# Mutating a minibinder against RimM

The target is ribosome maturation factor RimM from Actinomycetes.

Target sequence: MAAEKNQLRVGRLLKAHGLKGALKLELYTDNPERRFVPGAEFTLQVPEASSWHGKTVTIREYRVMNGNSVVFLDGVDDRDAAESLVRAILWMDEDDEVEDDAWYAHQLVGLDVLRDDVVVGRVARVEHLPAQDLLIVKTESGEVMVPFVEAIVPTVDVAAGRVTVTPPAGLFEELPAADSGDDAPSE

Starting binder sequence: SLGFKSRAEAYAELDRQSLRFKRLMRRLPAAEPGSKEAKAAEAELAEVFRFMNRFFKVYPPEGRQ

Every structure here, and every rise, fall or tie in binding, is computed rather than measured.

## Step 1: K22G

What happens to predicted binding with K22G is that it goes down. The binder's K22, in helix 1, only grazes target residues D96, A131 and Q132, yet the glycine variant cannot be placed reliably on RimM. Such light contacts hardly explain the loss; glycine may instead destabilize the helix. Lysine stays.

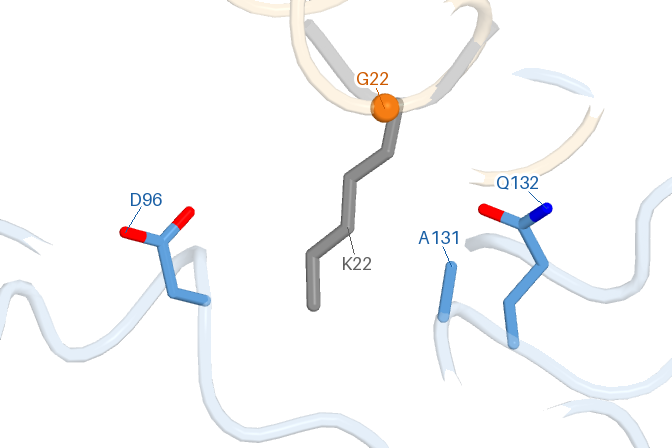
K22G near target D96, A131 and Q132, with the old side chain gray, the new one orange and target residues blue. These views use one predicted model apiece and draw its polar contacts as dashes; the text follows the consensus of the predictions, so the two can differ.

## Step 2: N53A

Introduced into the binder, N53A lowers the predicted affinity. N53, in helix 2, brushes the target's V144, M145 and L171, and with alanine no convincing complex emerges. Alanine may be too short, or lack a useful polar group. The mutation is dropped.

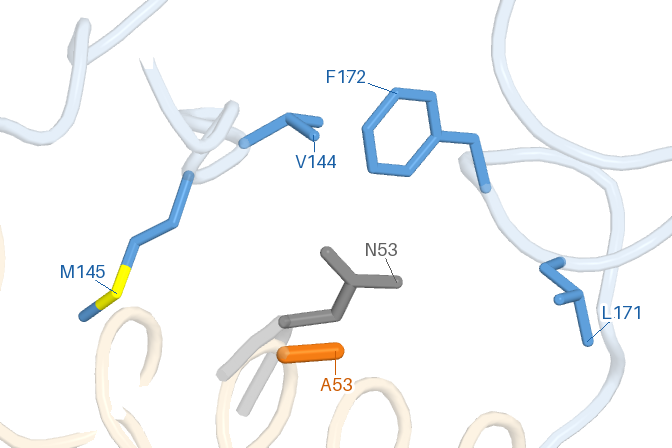
N53A beside target V144, M145, L171 and F172.

## Step 3: M52E

According to the structural model, M52E decreases binding to the target. The binder's M52, in helix 2, rests against RimM's M145, whereas glutamate leaves the binding mode uncertain. Burying a charge against this greasy surface is probably costly, and the parent sequence keeps methionine.

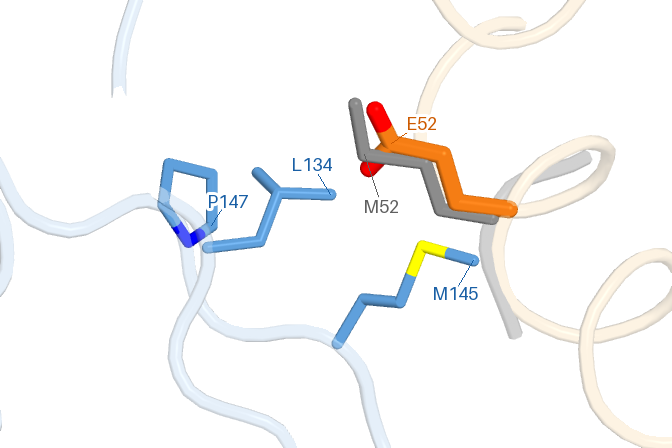
M52E with target L134, M145 and P147.

## Step 4: S18W

S18W appears detrimental to binding in the prediction. S18, in binder helix 1, makes a backbone hydrogen bond to the target's Q132, and the tryptophan variant finds no dependable fit. There is likely too little room for so large a ring. The starting design remains the parent sequence.

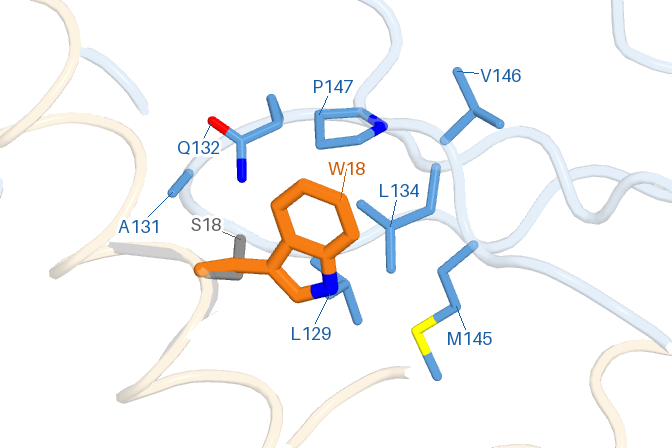
S18W among target residues including L129, A131, Q132 and L134.

## Step 5: P61G

If P61G were made, binding to the target would be expected to improve. Proline and glycine at this loop position both just skim the target's R125 and E127, so the new contacts lie elsewhere. In binder helix 2, F49 now meets target M145, N53 hydrogen-bonds to that residue's backbone, and F56 reaches target L134. A more flexible loop may let the helix settle against the target's strands. P61G joins the parent sequence.

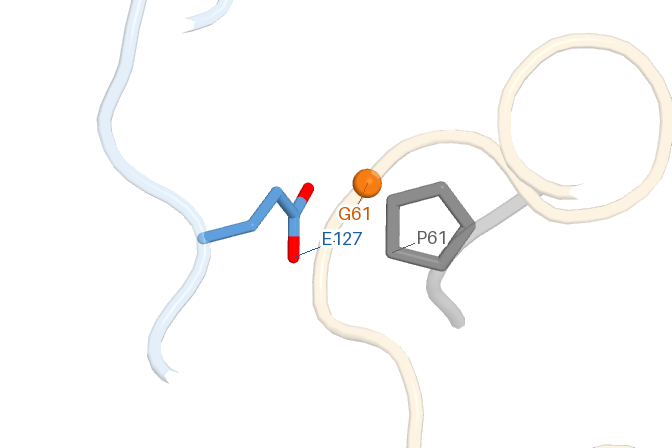
P61G near target E127.

## Step 6: L2M+M52W

Computed binding places L2M+M52W above the parent sequence. Binder position 2, in a loop, has no lasting contact with RimM before or after. At position 52, methionine lies against target L134 and M145, while tryptophan also covers L129 and P147. Meanwhile, binder S18 trades its backbone hydrogen bond to target Q132 for a side-chain one, and binder F49 leaves target M145 and P147.

A broad ring on a hydrophobic patch is a plausible source of the gain, though neither mutation is tested alone. Both carry forward.

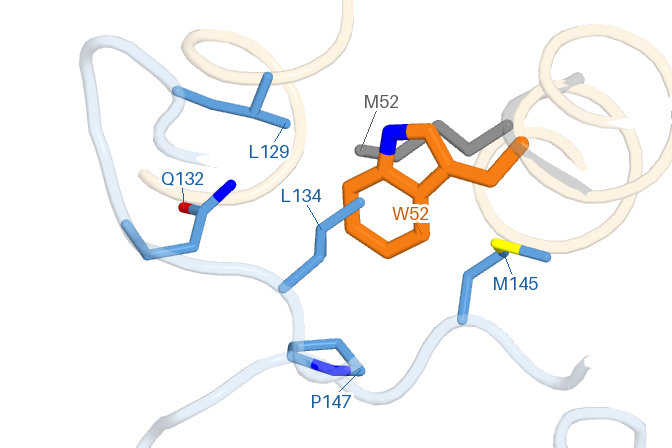
M52W against target L129, Q132, L134, M145 and P147.

## Step 7: N53Q

With N53Q, predicted binding goes up. In the parent sequence, N53 makes only glancing contact with the target's E143 and M145. Glutamine hydrogen-bonds to the backbone of E143 and leans on M145. Its extra carbon seems to bring the amide within reach of the strand, which also fits the poorer showing of alanine. N53Q is kept.

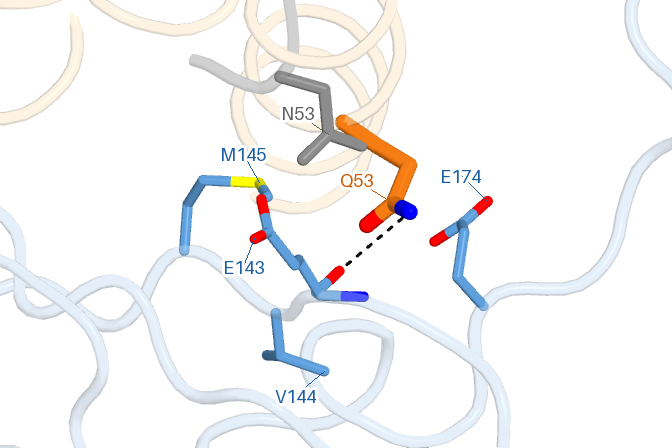
N53Q alongside target E143, V144, M145 and E174.

## Step 8: L14F+F49Y

Introduced together, L14F+F49Y give a modelled affinity that is severely compromised. Binder L14, in helix 1, sits on target L129, and binder F49 nestles against the target's loop residues P168, G170 and L171. The double mutant has no trustworthy placement. The ring at 14 may crowd the interface, or the hydroxyl at 49 may be buried without a partner, but the effects cannot be separated. Neither is kept.

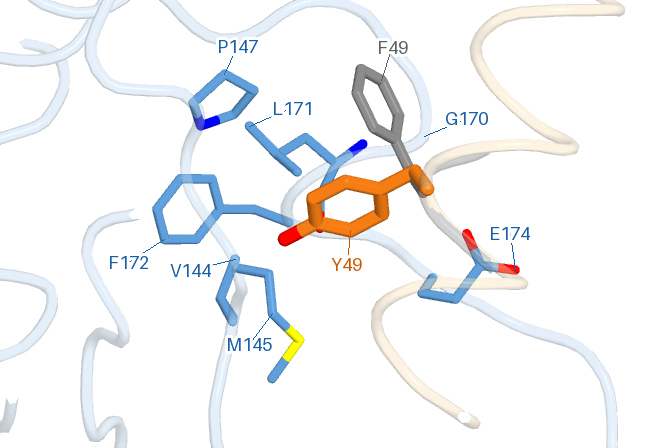
F49Y among target residues including P147, G170, L171 and F172.

## Step 9: F21Y+Y59F

According to the model, F21Y+Y59F sharply decreases binding. Binder F21, in helix 1, fits against target Q132, P147, V149 and I152, while the binder's loop residue Y59 has no regular partner on RimM. After the changes, the complex is poorly defined. A hydroxyl in the mostly nonpolar site around F21 is one suspect, although Y59F could matter through the binder's own fold. Both are discarded.

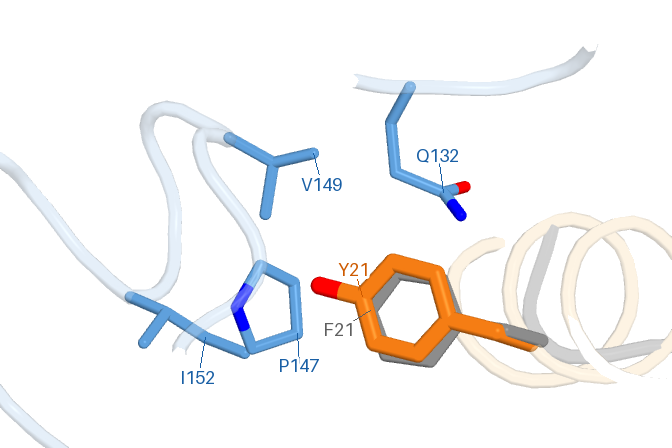
F21Y with target Q132, P147, V149 and I152.

## Step 10: L19Y

L19Y appears beneficial to predicted binding. Leucine at this helix 1 position scarcely reaches the target's A131, but tyrosine lies against both P130 and A131, and the neighbouring binder residue S18 gains contact with P130 too. Aromatic rings often stack well on proline, which may explain the gain. L19Y enters the parent sequence.

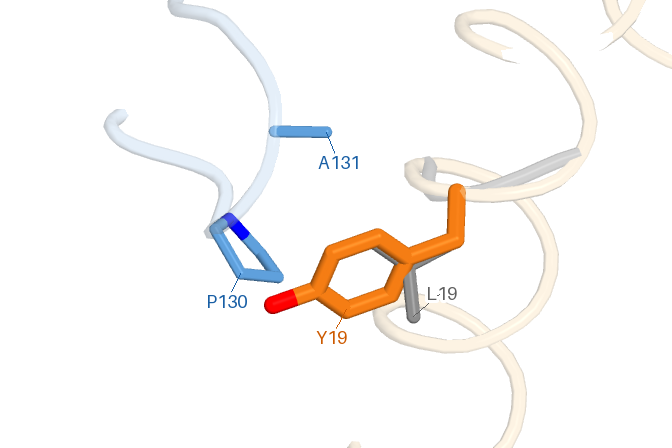
L19Y beside target P130 and A131.

## Step 11: F21Q+W52M

If F21Q+W52M were made, binding would be expected to suffer badly. Binder Q21 hydrogen-bonds to target Q132 but gives up phenylalanine's packing there and on P147, V149 and I152. Methionine at 52 holds target L134 and M145 while losing L129 and P147.

Binder K22 gains a hydrogen bond to the backbone of target A131, but binder S18 loses its own, along with a hydrogen bond to target Q132 and contact with P130. Shrinking two hydrophobic contacts at once probably outweighs the new polar ones. The parent sequence stands.

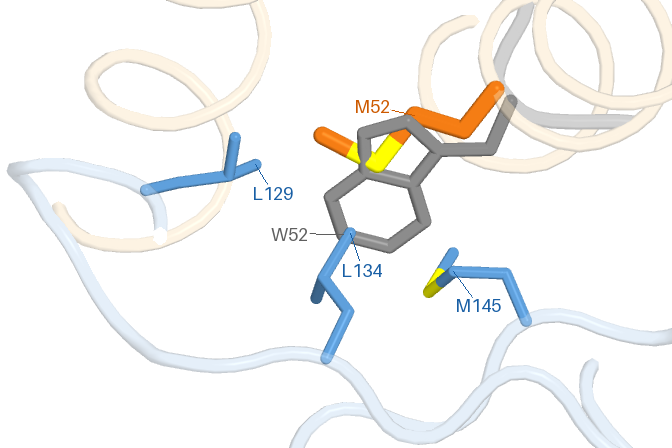
W52M with target L129, L134 and M145.

## Step 12: F49I

Computed binding places F49I below the parent sequence. Isoleucine contacts target F172 in place of P168, G170 and L171. Binder L45 picks up target L171 and binder R23 hydrogen-bonds to the backbone of target G39, but binder F21 loses target Q132, V149 and I152. The smaller, branched side chain seems to shift how the whole binder sits. Phenylalanine stays.

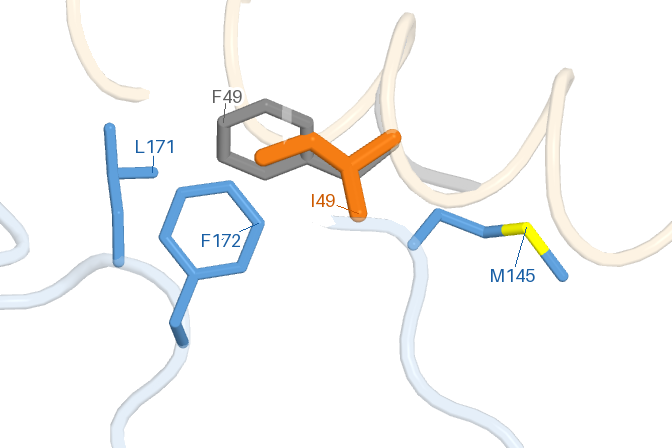
F49I near target M145, L171 and F172.

## Step 13: R50V

What happens to predicted binding with R50V is that it more or less stays put. R50, in binder helix 2, only brushes target L175, and valine makes no persistent contact. There is apparently little to lose here, and the parent sequence is unchanged.

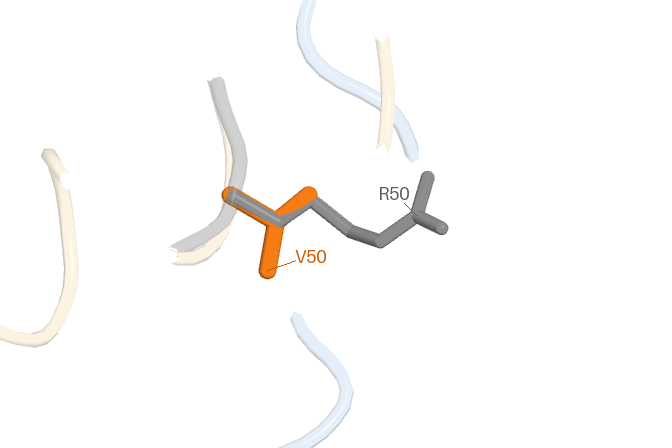
R50V, with no target residue close enough to draw.

## Step 14: R50Y

Introduced into the binder, R50Y roughly conserves the predicted affinity. Tyrosine loses arginine's faint touch on target L175 and finds no stable partner, suggesting that no surface lies within easy reach of a ring. It is not adopted.

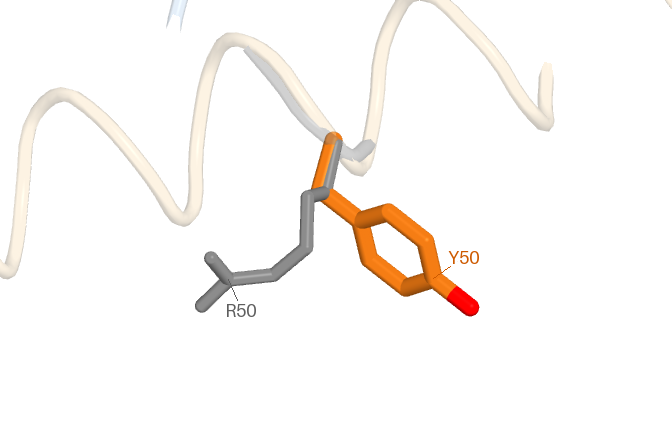
R50Y, with no target residue near enough to be shown.

## Step 15: R50K

According to the structural model, R50K leaves binding essentially unaffected. Lysine keeps the positive charge and grazes target A178, D179 and S180 instead of L175. Three different substitutions with the same result suggest that position 50 is peripheral. Arginine remains.

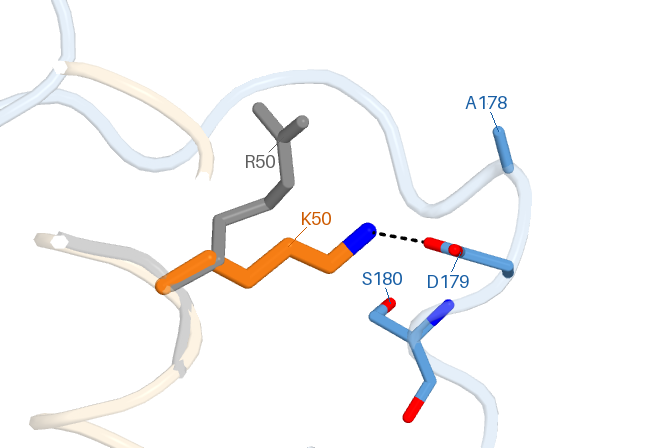
R50K near target A178, D179 and S180.

## Step 16: D15M+K22V

D15M+K22V appears strongly detrimental to modelled binding. In helix 1, binder position 15 rests on target P130 with either side chain. K22 lies against target A131 in the parent sequence, whereas valine only skims A131 and Q132. Binder S18 loses target P130, although binder F49 and W52 gain target P147 and Q132, respectively.

These modest shifts do not account for so large a drop. Valine, like glycine, is less suited to a helix than lysine, but D15M may share the blame. Neither is kept.

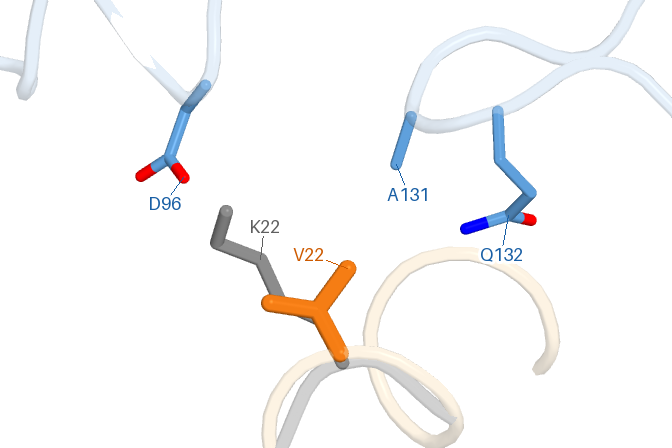
K22V beside target D96, A131 and Q132.

## The final design

The best design overall is L2M+L19Y+M52W+N53Q+P61G. It is predicted to bind far better than the starting design, with a confidently modelled interface.

Final sequence: SMGFKSRAEAYAELDRQSYRFKRLMRRLPAAEPGSKEAKAAEAELAEVFRFWQRFFKVYPGEGRQ

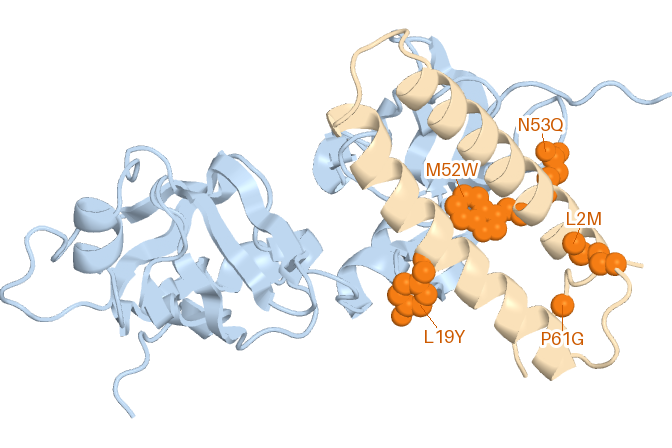
The whole final complex, with the target pale blue, the binder pale orange and the side chains that differ from the start as orange spheres.

## What RimM wants from a binder

The predictions favor aromatic side chains on RimM's hydrophobic strands and loops. Binder F21 covers target P147, V149 and I152; binder F49 meets target P168, G170 and L171; and binder W52 spans target L129, L134, M145 and P147. The binder's F56, never varied, extends this surface over target E127, L134 and M145.

Around the target's L129 to Q132 stretch, the favored binder has a small hydrogen-bonding serine at 18, tyrosine at 19 and lysine at 22, supported by L14 and D15. The predictions also prefer glycine at binder loop position 61 and glutamine at 53, although the glutamine is not among the main contacts in the final complex. Position 50 tolerates every replacement tried.

In the binder, the predictions argue against bulk at 18, glycine at 22, isoleucine at 49, negative charge at 52 and alanine at 53. They also caution against disturbing positions 15 and 22 together, and against polar groups at 21 or 49, though that evidence comes only from paired mutations.